Client: The target is 5-hydroxyisourate hydrolase: MISTHILDTNLGKPAAQVEVKLFHAATHELIATAITNQDGRVSDFGIKNLGKGAYQLEFEVAPYFSSQQIKTFFPRVCIQFFIEDTNQHYHIPLLISPFAYSTYRGS

The starting nanobody is: EVQLVESGGGLVQPGGSLTLSCAASGFSISTYFMAWYRQAPGKKRELVAYILPSGRTAYMKSVKGRFTISRDNAKNSVYLQMNSLRAEDTAVYYCAAVELKTFRMYWGQGTLVTVSS

A model of the two together, with the target as the first chain:
Amino acid sequence: MISTHILDTNLGKPAAQVEVKLFHAATHELIATAITNQDGRVSDFGIKNLGKGAYQLEFEVAPYFSSQQIKTFFPRVCIQFFIEDTNQHYHIPLLISPFAYSTYRGS
Amino acid sequence: EVQLVESGGGLVQPGGSLTLSCAASGFSISTYFMAWYRQAPGKKRELVAYILPSGRTAYMKSVKGRFTISRDNAKNSVYLQMNSLRAEDTAVYYCAAVELKTFRMYWGQGTLVTVSS
Repeated sequence: MISTHILDTNLGKPAAQVEVKLFHAATHELIATAITNQDGRVSDFGIKNLGKGAYQLEFEVAPYFSSQQIKTFFPRVCIQFFIEDTNQHYHIPLLISPFAYSTYRGS
Repeated sequence: EVQLVESGGGLVQPGGSLTLSCAASGFSISTYFMAWYRQAPGKKRELVAYILPSGRTAYMKSVKGRFTISRDNAKNSVYLQMNSLRAEDTAVYYCAAVELKTFRMYWGQGTLVTVSS
């Protein structure tokens, strides 16, 4: 249902071992937590029945960069998105560096 | 075949200017994350600047205000205008492209910039 992929644009490689949390956007209720694999991916959060509505992914990027002894402007990155068709897969990639990030709806 | 070919590197005095070019073939840059990286001798490769399909740009702190990334979709090319060059800017500069659907990355072979008196 929901997946993500993190590219460390500072190094030009996948960002492994980044903690990612999924929340209901309106209530900020935690739904799931996962950690990116060696390819920088979370392929699913182990949740099968997400309804329509607004959701939020939170990416714990500061610990990721601090483990490399790199200071970052961002303590975490938060991305809200809508689920309107519960039968679709939603891929939310993150491009992250210590000084900028970008996201978009992936395929 | 996807190719990125950098040009425009060379020897320049401190305070000088230089324009790097990256000609892409085998894909359209209009839908890609395009970036410049650099690697100084004995150092890790680091991101210098990028430009998104939307035209949004970002720069590392030490080059912001001195360097400008741009693209020309009609020429399928990306540029890095480097002004107020310092010795610390000496490096091999690499053009990179990321296919946003897959995160597949492509790299050029690099062009050397030397900033020296």

Consultant: The structures and binding effects discussed here are computed estimates that only experiments could confirm.

Client: Numbering each chain sequentially, what do L100→I and F103→Y in the binder's CDR3 do?

Consultant: L100 rests against target Y104 and hydrogen-bonds to it through its own backbone, while F103 contacts target H5, I6, L7, P93 and L95. The mutant is a far poorer predicted binder than the starting design, our reference. No reliable binding arrangement emerges. A hydroxyl may suit that largely nonpolar patch badly, or isoleucine's branching may disturb the backbone bond.

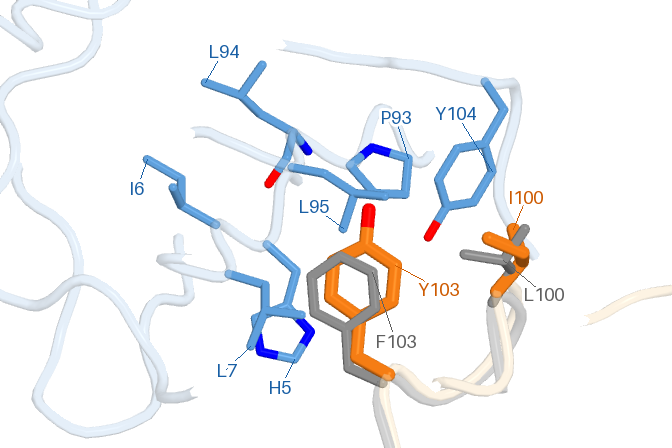
L100→I and F103→Y are overlaid on the reference's pose, with old side chains gray, new ones orange and target residues, including H5, L7, L95 and Y104, blue. Only one of the repeated predictions is pictured each time, with dashes for its possible hydrogen bonds; the text follows the consensus of the predictions, so the two can differ.

Client: What about Y59→V in CDR2?

Consultant: Y59 only grazes target F99. Predicted binding is reduced, and the mutant's placement is uncertain. So slight a contact hardly explains the loss; the tyrosine may instead support the nanobody's own structure.

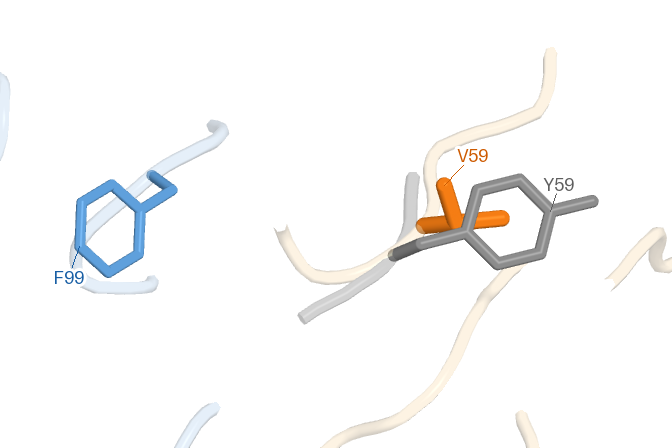
Y59→V is shown with target F99.

Client: And F103→S with M105→Q, both in CDR3?

Consultant: F103 covers the patch around target L7 and L95, and M105 lies against target G12. Predicted binding is greatly reduced. The new contacts cannot be assigned, but both replacements are polar, and serine would probably leave much of that hydrophobic patch uncovered.

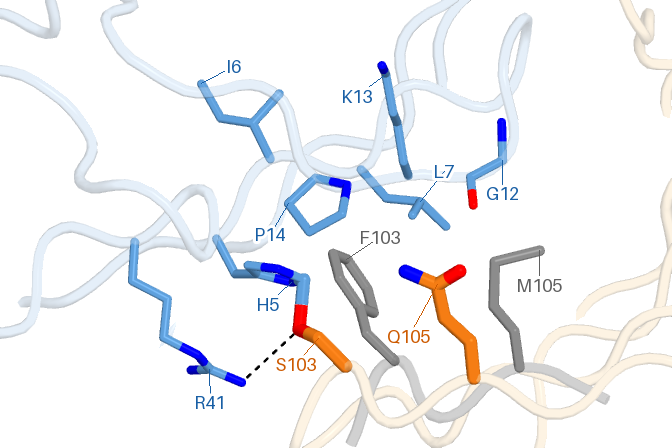
F103→S and M105→Q appear with target residues including H5, I6, L7 and G12.

Client: How do Y50→F and L52→Y fare in CDR2?

Consultant: Y50 contacts target A100 and hydrogen-bonds to target S102, while L52 brushes target L95 and S102. This is a much poorer predicted binder, with no dependable model of the complex. Phenylalanine lacks the hydrogen-bonding hydroxyl, and tyrosine may crowd position 52; either could be responsible.

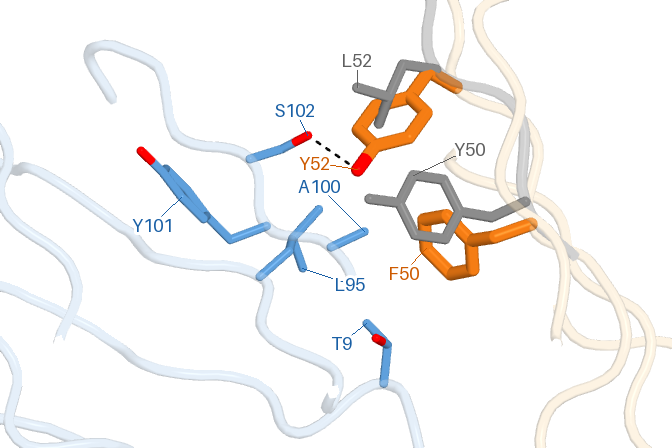
Y50→F and L52→Y are drawn with target residues including L95, A100 and S102.

Client: What happens with V98→W and M105→V in CDR3?

Consultant: V98 sits against target L7, and M105 against target G12. Together the changes sharply reduce predicted binding, leaving the pose unresolved. Tryptophan may be too bulky beside L7, or valine too short to reach G12.

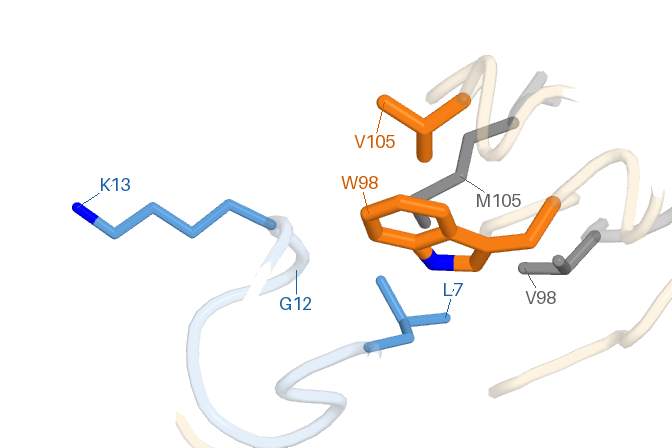
V98→W and M105→V are shown with target L7, G12 and K13.

Client: What does F33→N do in CDR1?

Consultant: The F33 ring lies against target T9 and L95. Predicted binding is much reduced. There is no trustworthy placement for the asparagine, but its polar amide may be poorly accommodated next to the target's leucine.

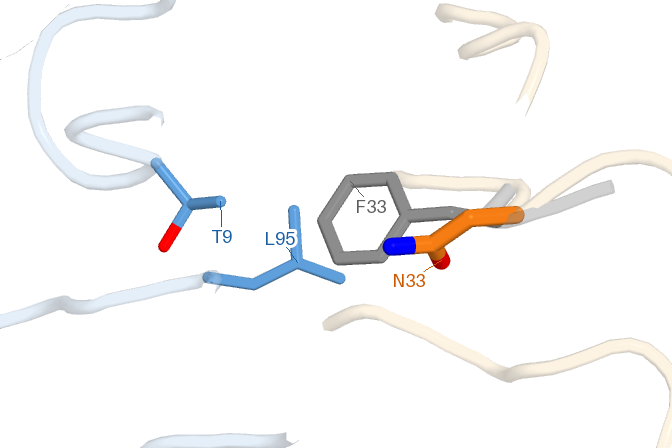
F33→N appears beside target T9 and L95.

Client: And F33→S together with L100→P?

Consultant: F33 meets target T9 and L95, and L100 makes the backbone hydrogen bond to target Y104. The mutant is a far poorer predicted binder whose contacts remain uncertain. Proline restricts the backbone and cannot donate a hydrogen bond, which could disrupt the pairing with Y104. Serine's polarity near L95 may also cost something.

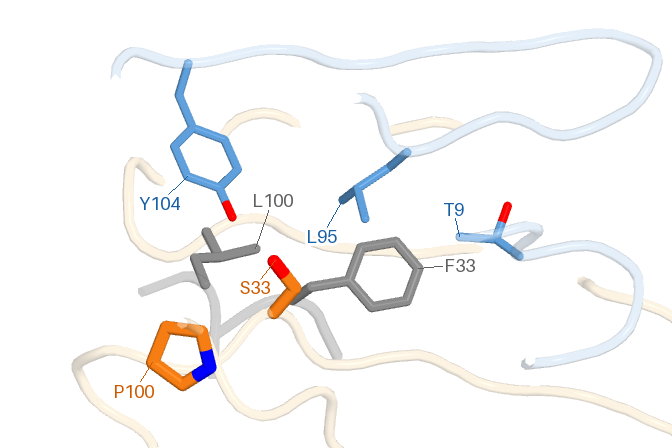
F33→S and L100→P are drawn with target T9, L95 and Y104.

Client: How about Y59→F with F103→L?

Consultant: Y59 lightly touches target F99, while F103 spans the patch from target H5 across to L95. Predicted binding is reduced, with no clear docking arrangement. Leucine stays hydrophobic but may cover less than the ring does, and the lost hydroxyl at position 59 could matter too.

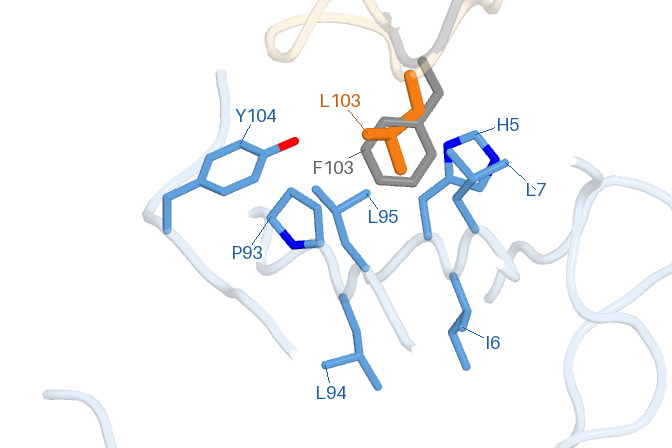
F103→L is shown with target residues including H5, L7, P93 and L95.

Client: What if F103→L is paired with Y59→V instead?

Consultant: The same contacts are involved, at target F99 and the patch around target L7. This is a poorer predicted binder than the reference, and it cannot be placed reliably. Y59→V alone already reduces predicted binding, so the pair says little about the leucine's own effect.

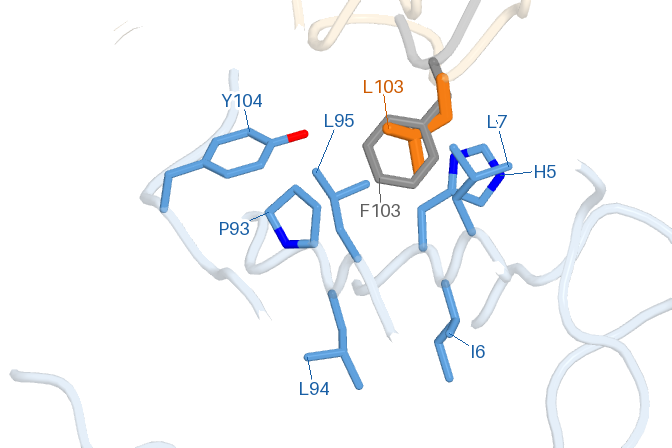
F103→L appears among target residues including I6, L7, L95 and Y104.

Client: What about F33→G in CDR1 with K101→D in CDR3?

Consultant: F33 rests on target T9 and L95, whereas K101 has no lasting contact with the target. Predicted binding is improved, and the mutant becomes the reference, carrying both changes forward.

G33 makes no steady contact, but binder Y50 now lies against target T9 and L95, and binder L52 settles onto L95. D101 forms a backbone hydrogen bond with target R41. Some packing is lost: binder L47 with target F99, binder Y50 with target A100, and binder F103 with target P93. Removing the ring without adding a polar group may let CDR2 move closer, and aspartate may suit the nearby positive arginine better than lysine does. Neither change can be credited alone.

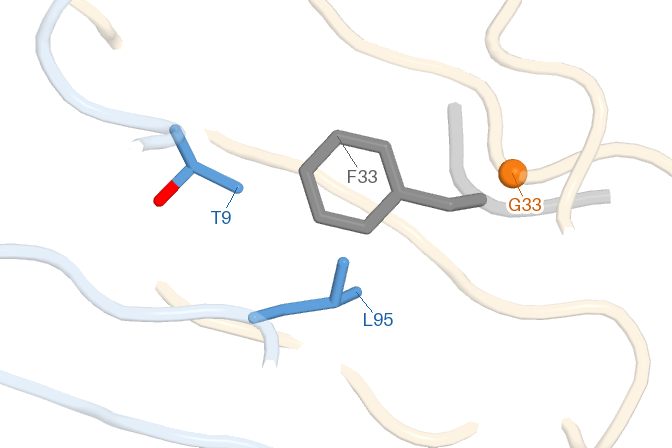
F33→G is shown with target T9 and L95.

Client: What does A58→V do in CDR2?

Consultant: A58 only just reaches target A100. The mutant is a better predicted binder, so V58 joins the reference. The valine fits against A100, and binder F103 regains target P93, although binder M60 loses its packing with target F99. A slightly larger nonpolar side chain probably fills a gap that alanine leaves open.

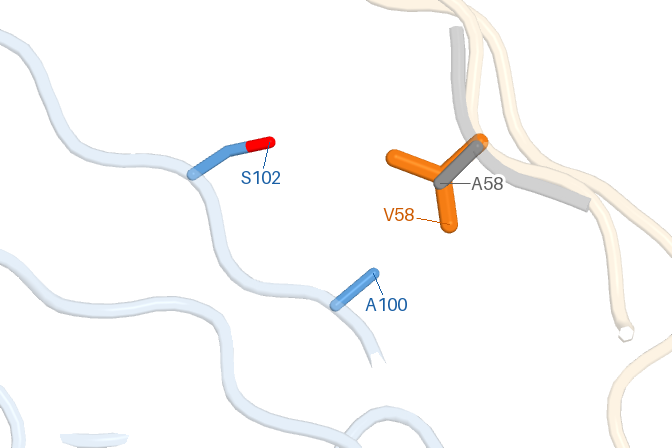
A58→V is drawn with target A100 and S102.

Client: And L52→Y with L100→I?

Consultant: L52 now leans on target L95, and L100 retains its packing and backbone bond with target Y104. Predicted binding is greatly reduced, and no convincing complex is modelled. Tyrosine may overfill the space beside L95, or isoleucine may distort CDR3. Each also occurs in an earlier, much poorer predicted binder, but neither appears alone.

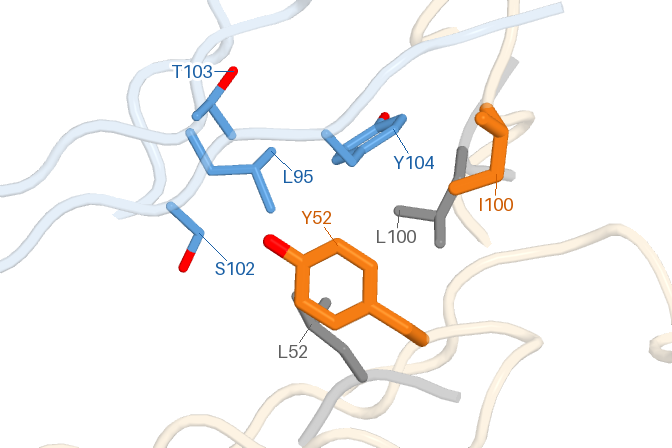
L52→Y and L100→I appear with target L95, S102, T103 and Y104.

Client: How does F103→W fare by itself?

Consultant: F103 contacts target H5, I6, L7, P93 and L95. The change makes a far poorer predicted binder. Tryptophan keeps most of those contacts and adds a hydrogen bond to H5, but no longer packs against I6. That does not fully explain so large a loss. The bigger ring may fit awkwardly, and an added hydrogen bond need not compensate for poor shape.

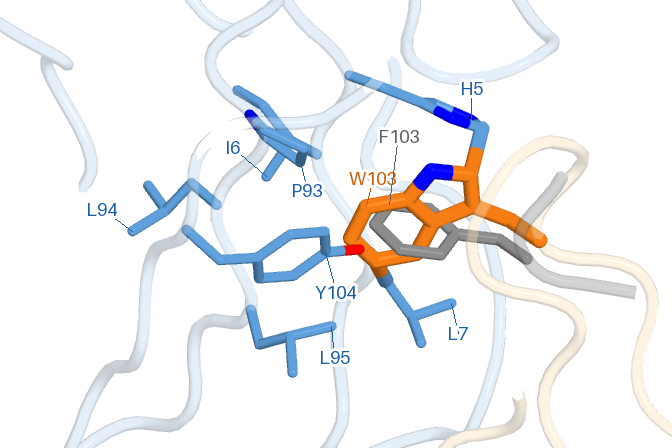
F103→W is shown with target residues including H5, I6, L7, P93 and L95.

Client: What about D101→E and T102→S in the binder's CDR3?

Consultant: In the current reference, D101 skims target R41 and S107, and T102 skims target H5 and R41. Predicted binding is essentially unchanged, so the reference stays. Binder E101 hydrogen-bonds to target S107, while the new serine keeps the threonine's light contacts. These conservative changes probably sit at the interface's edge, where water competes for hydrogen bonds.

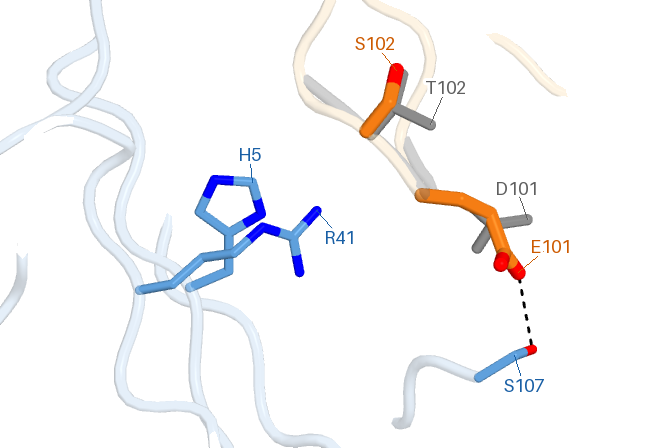
D101→E and T102→S are drawn with target H5, R41 and S107.

Client: And Y50→N with F103→H?

Consultant: Y50 lies across target T9, L95 and S102, hydrogen-bonding to that serine, and F103 covers the patch around target L7. The mutant is a much poorer predicted binder with no settled pose. Both changes put smaller, more polar groups beside target L95, probably weakening the nonpolar packing, though their shares cannot be separated.

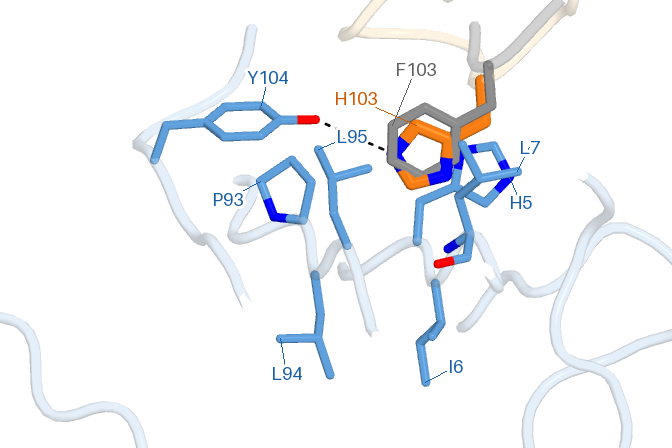
F103→H appears with target residues including H5, L7, P93 and L95.

Client: What do V98→L and M105→Y do in CDR3?

Consultant: V98 touches target L7, and M105 touches target G12. Predicted binding is improved, and both changes enter the reference. L98 keeps the L7 contact, while Y105 reaches L7 as well as G12. Glycine leaves the target's backbone accessible to a flat ring, so the pair may cover this surface more fully. The gain could come from either change or both.

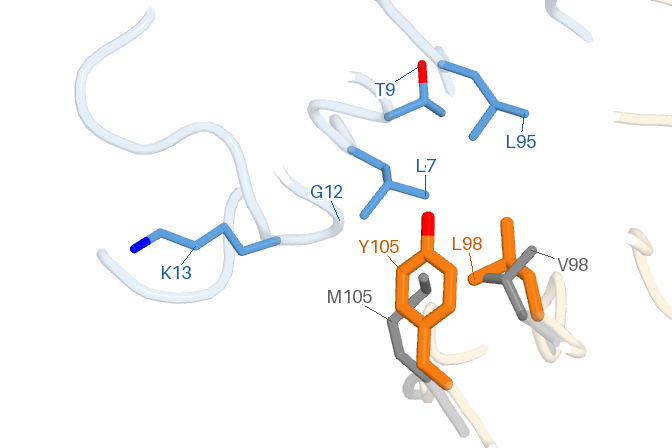
V98→L and M105→Y are shown with target residues including L7, T9 and G12.

Client: How about L100→E with F103→W?

Consultant: L100 packs and hydrogen-bonds with target Y104, and F103 occupies the patch around target L7 and L95. Predicted binding is sharply reduced, and the new contacts are uncertain. F103→W causes a large predicted loss alone and may suffice here, so any cost of placing a charge against Y104 remains unclear.

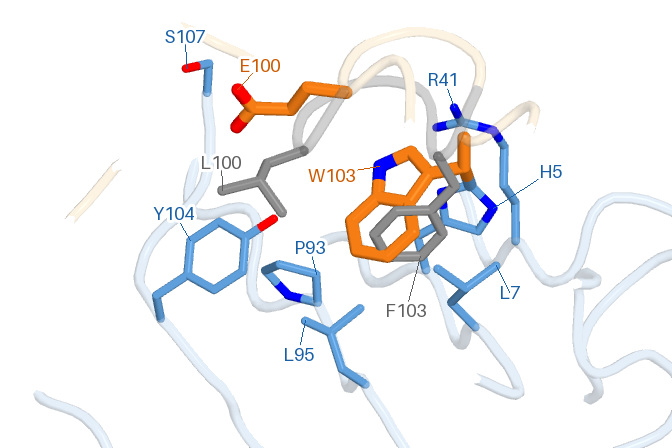
L100→E and F103→W are drawn with target residues including H5, L7, L95 and Y104.

Client: Which design ranks highest overall?

Consultant: The one carrying F33→G, A58→V, V98→L, K101→D and M105→Y. It is a far better predicted binder than the start, with a confidently modelled interface. Its sequence is: EVQLVESGGGLVQPGGSLTLSCAASGFSISTYGMAWYRQAPGKKRELVAYILPSGRTVYMKSVKGRFTISRDNAKNSVYLQMNSLRAEDTAVYYCAALELDTFRYYWGQGTLVTVSS

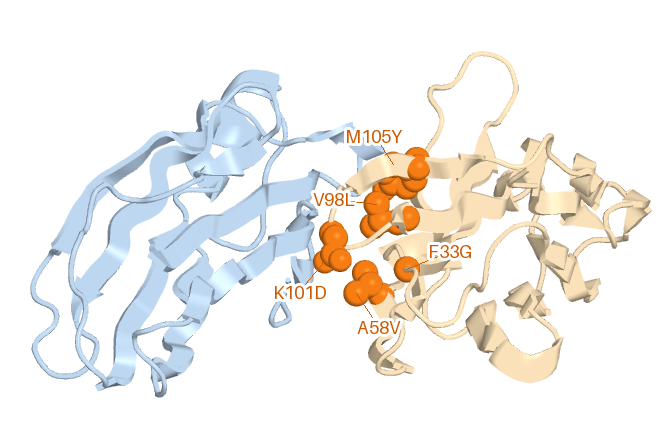
The final complex shows the target in pale blue and the binder in pale orange, with side chains that differ from the start as orange spheres.

Client: So what does this target want from a binder?

Consultant: The predictions favor closely fitted nonpolar cover over the target strands bearing L7 and L95. In CDR3, that means phenylalanine at 103, with L98 and Y105 together covering target L7 and G12. Binder L100 supplies packing and a backbone hydrogen bond at target Y104.

In CDR2, they favor valine at 58 against target A100, and keeping Y50, which combines packing on target T9 and L95 with a hydrogen bond to target S102. Binder Y59 is also worth keeping despite its slight contact. Glycine at binder position 33 is favored together with aspartate at 101, while positions 101 and 102 tolerate a conservative pair of changes.

In the final model, framework Y37 hydrogen-bonds to the backbone of target T9, and framework L47 rests against that threonine. Binder R56 hydrogen-bonds to target S102 and the backbone of target Y101. No mutant varies these binder positions, so their preferences are unknown.

The predictions most directly disfavor tryptophan at binder position 103, asparagine at 33 and valine at 59. Less certainly, because the evidence comes from paired changes, they argue against polar groups at 103, tyrosine at 52, tryptophan at 98, and replacing Y50 or L100.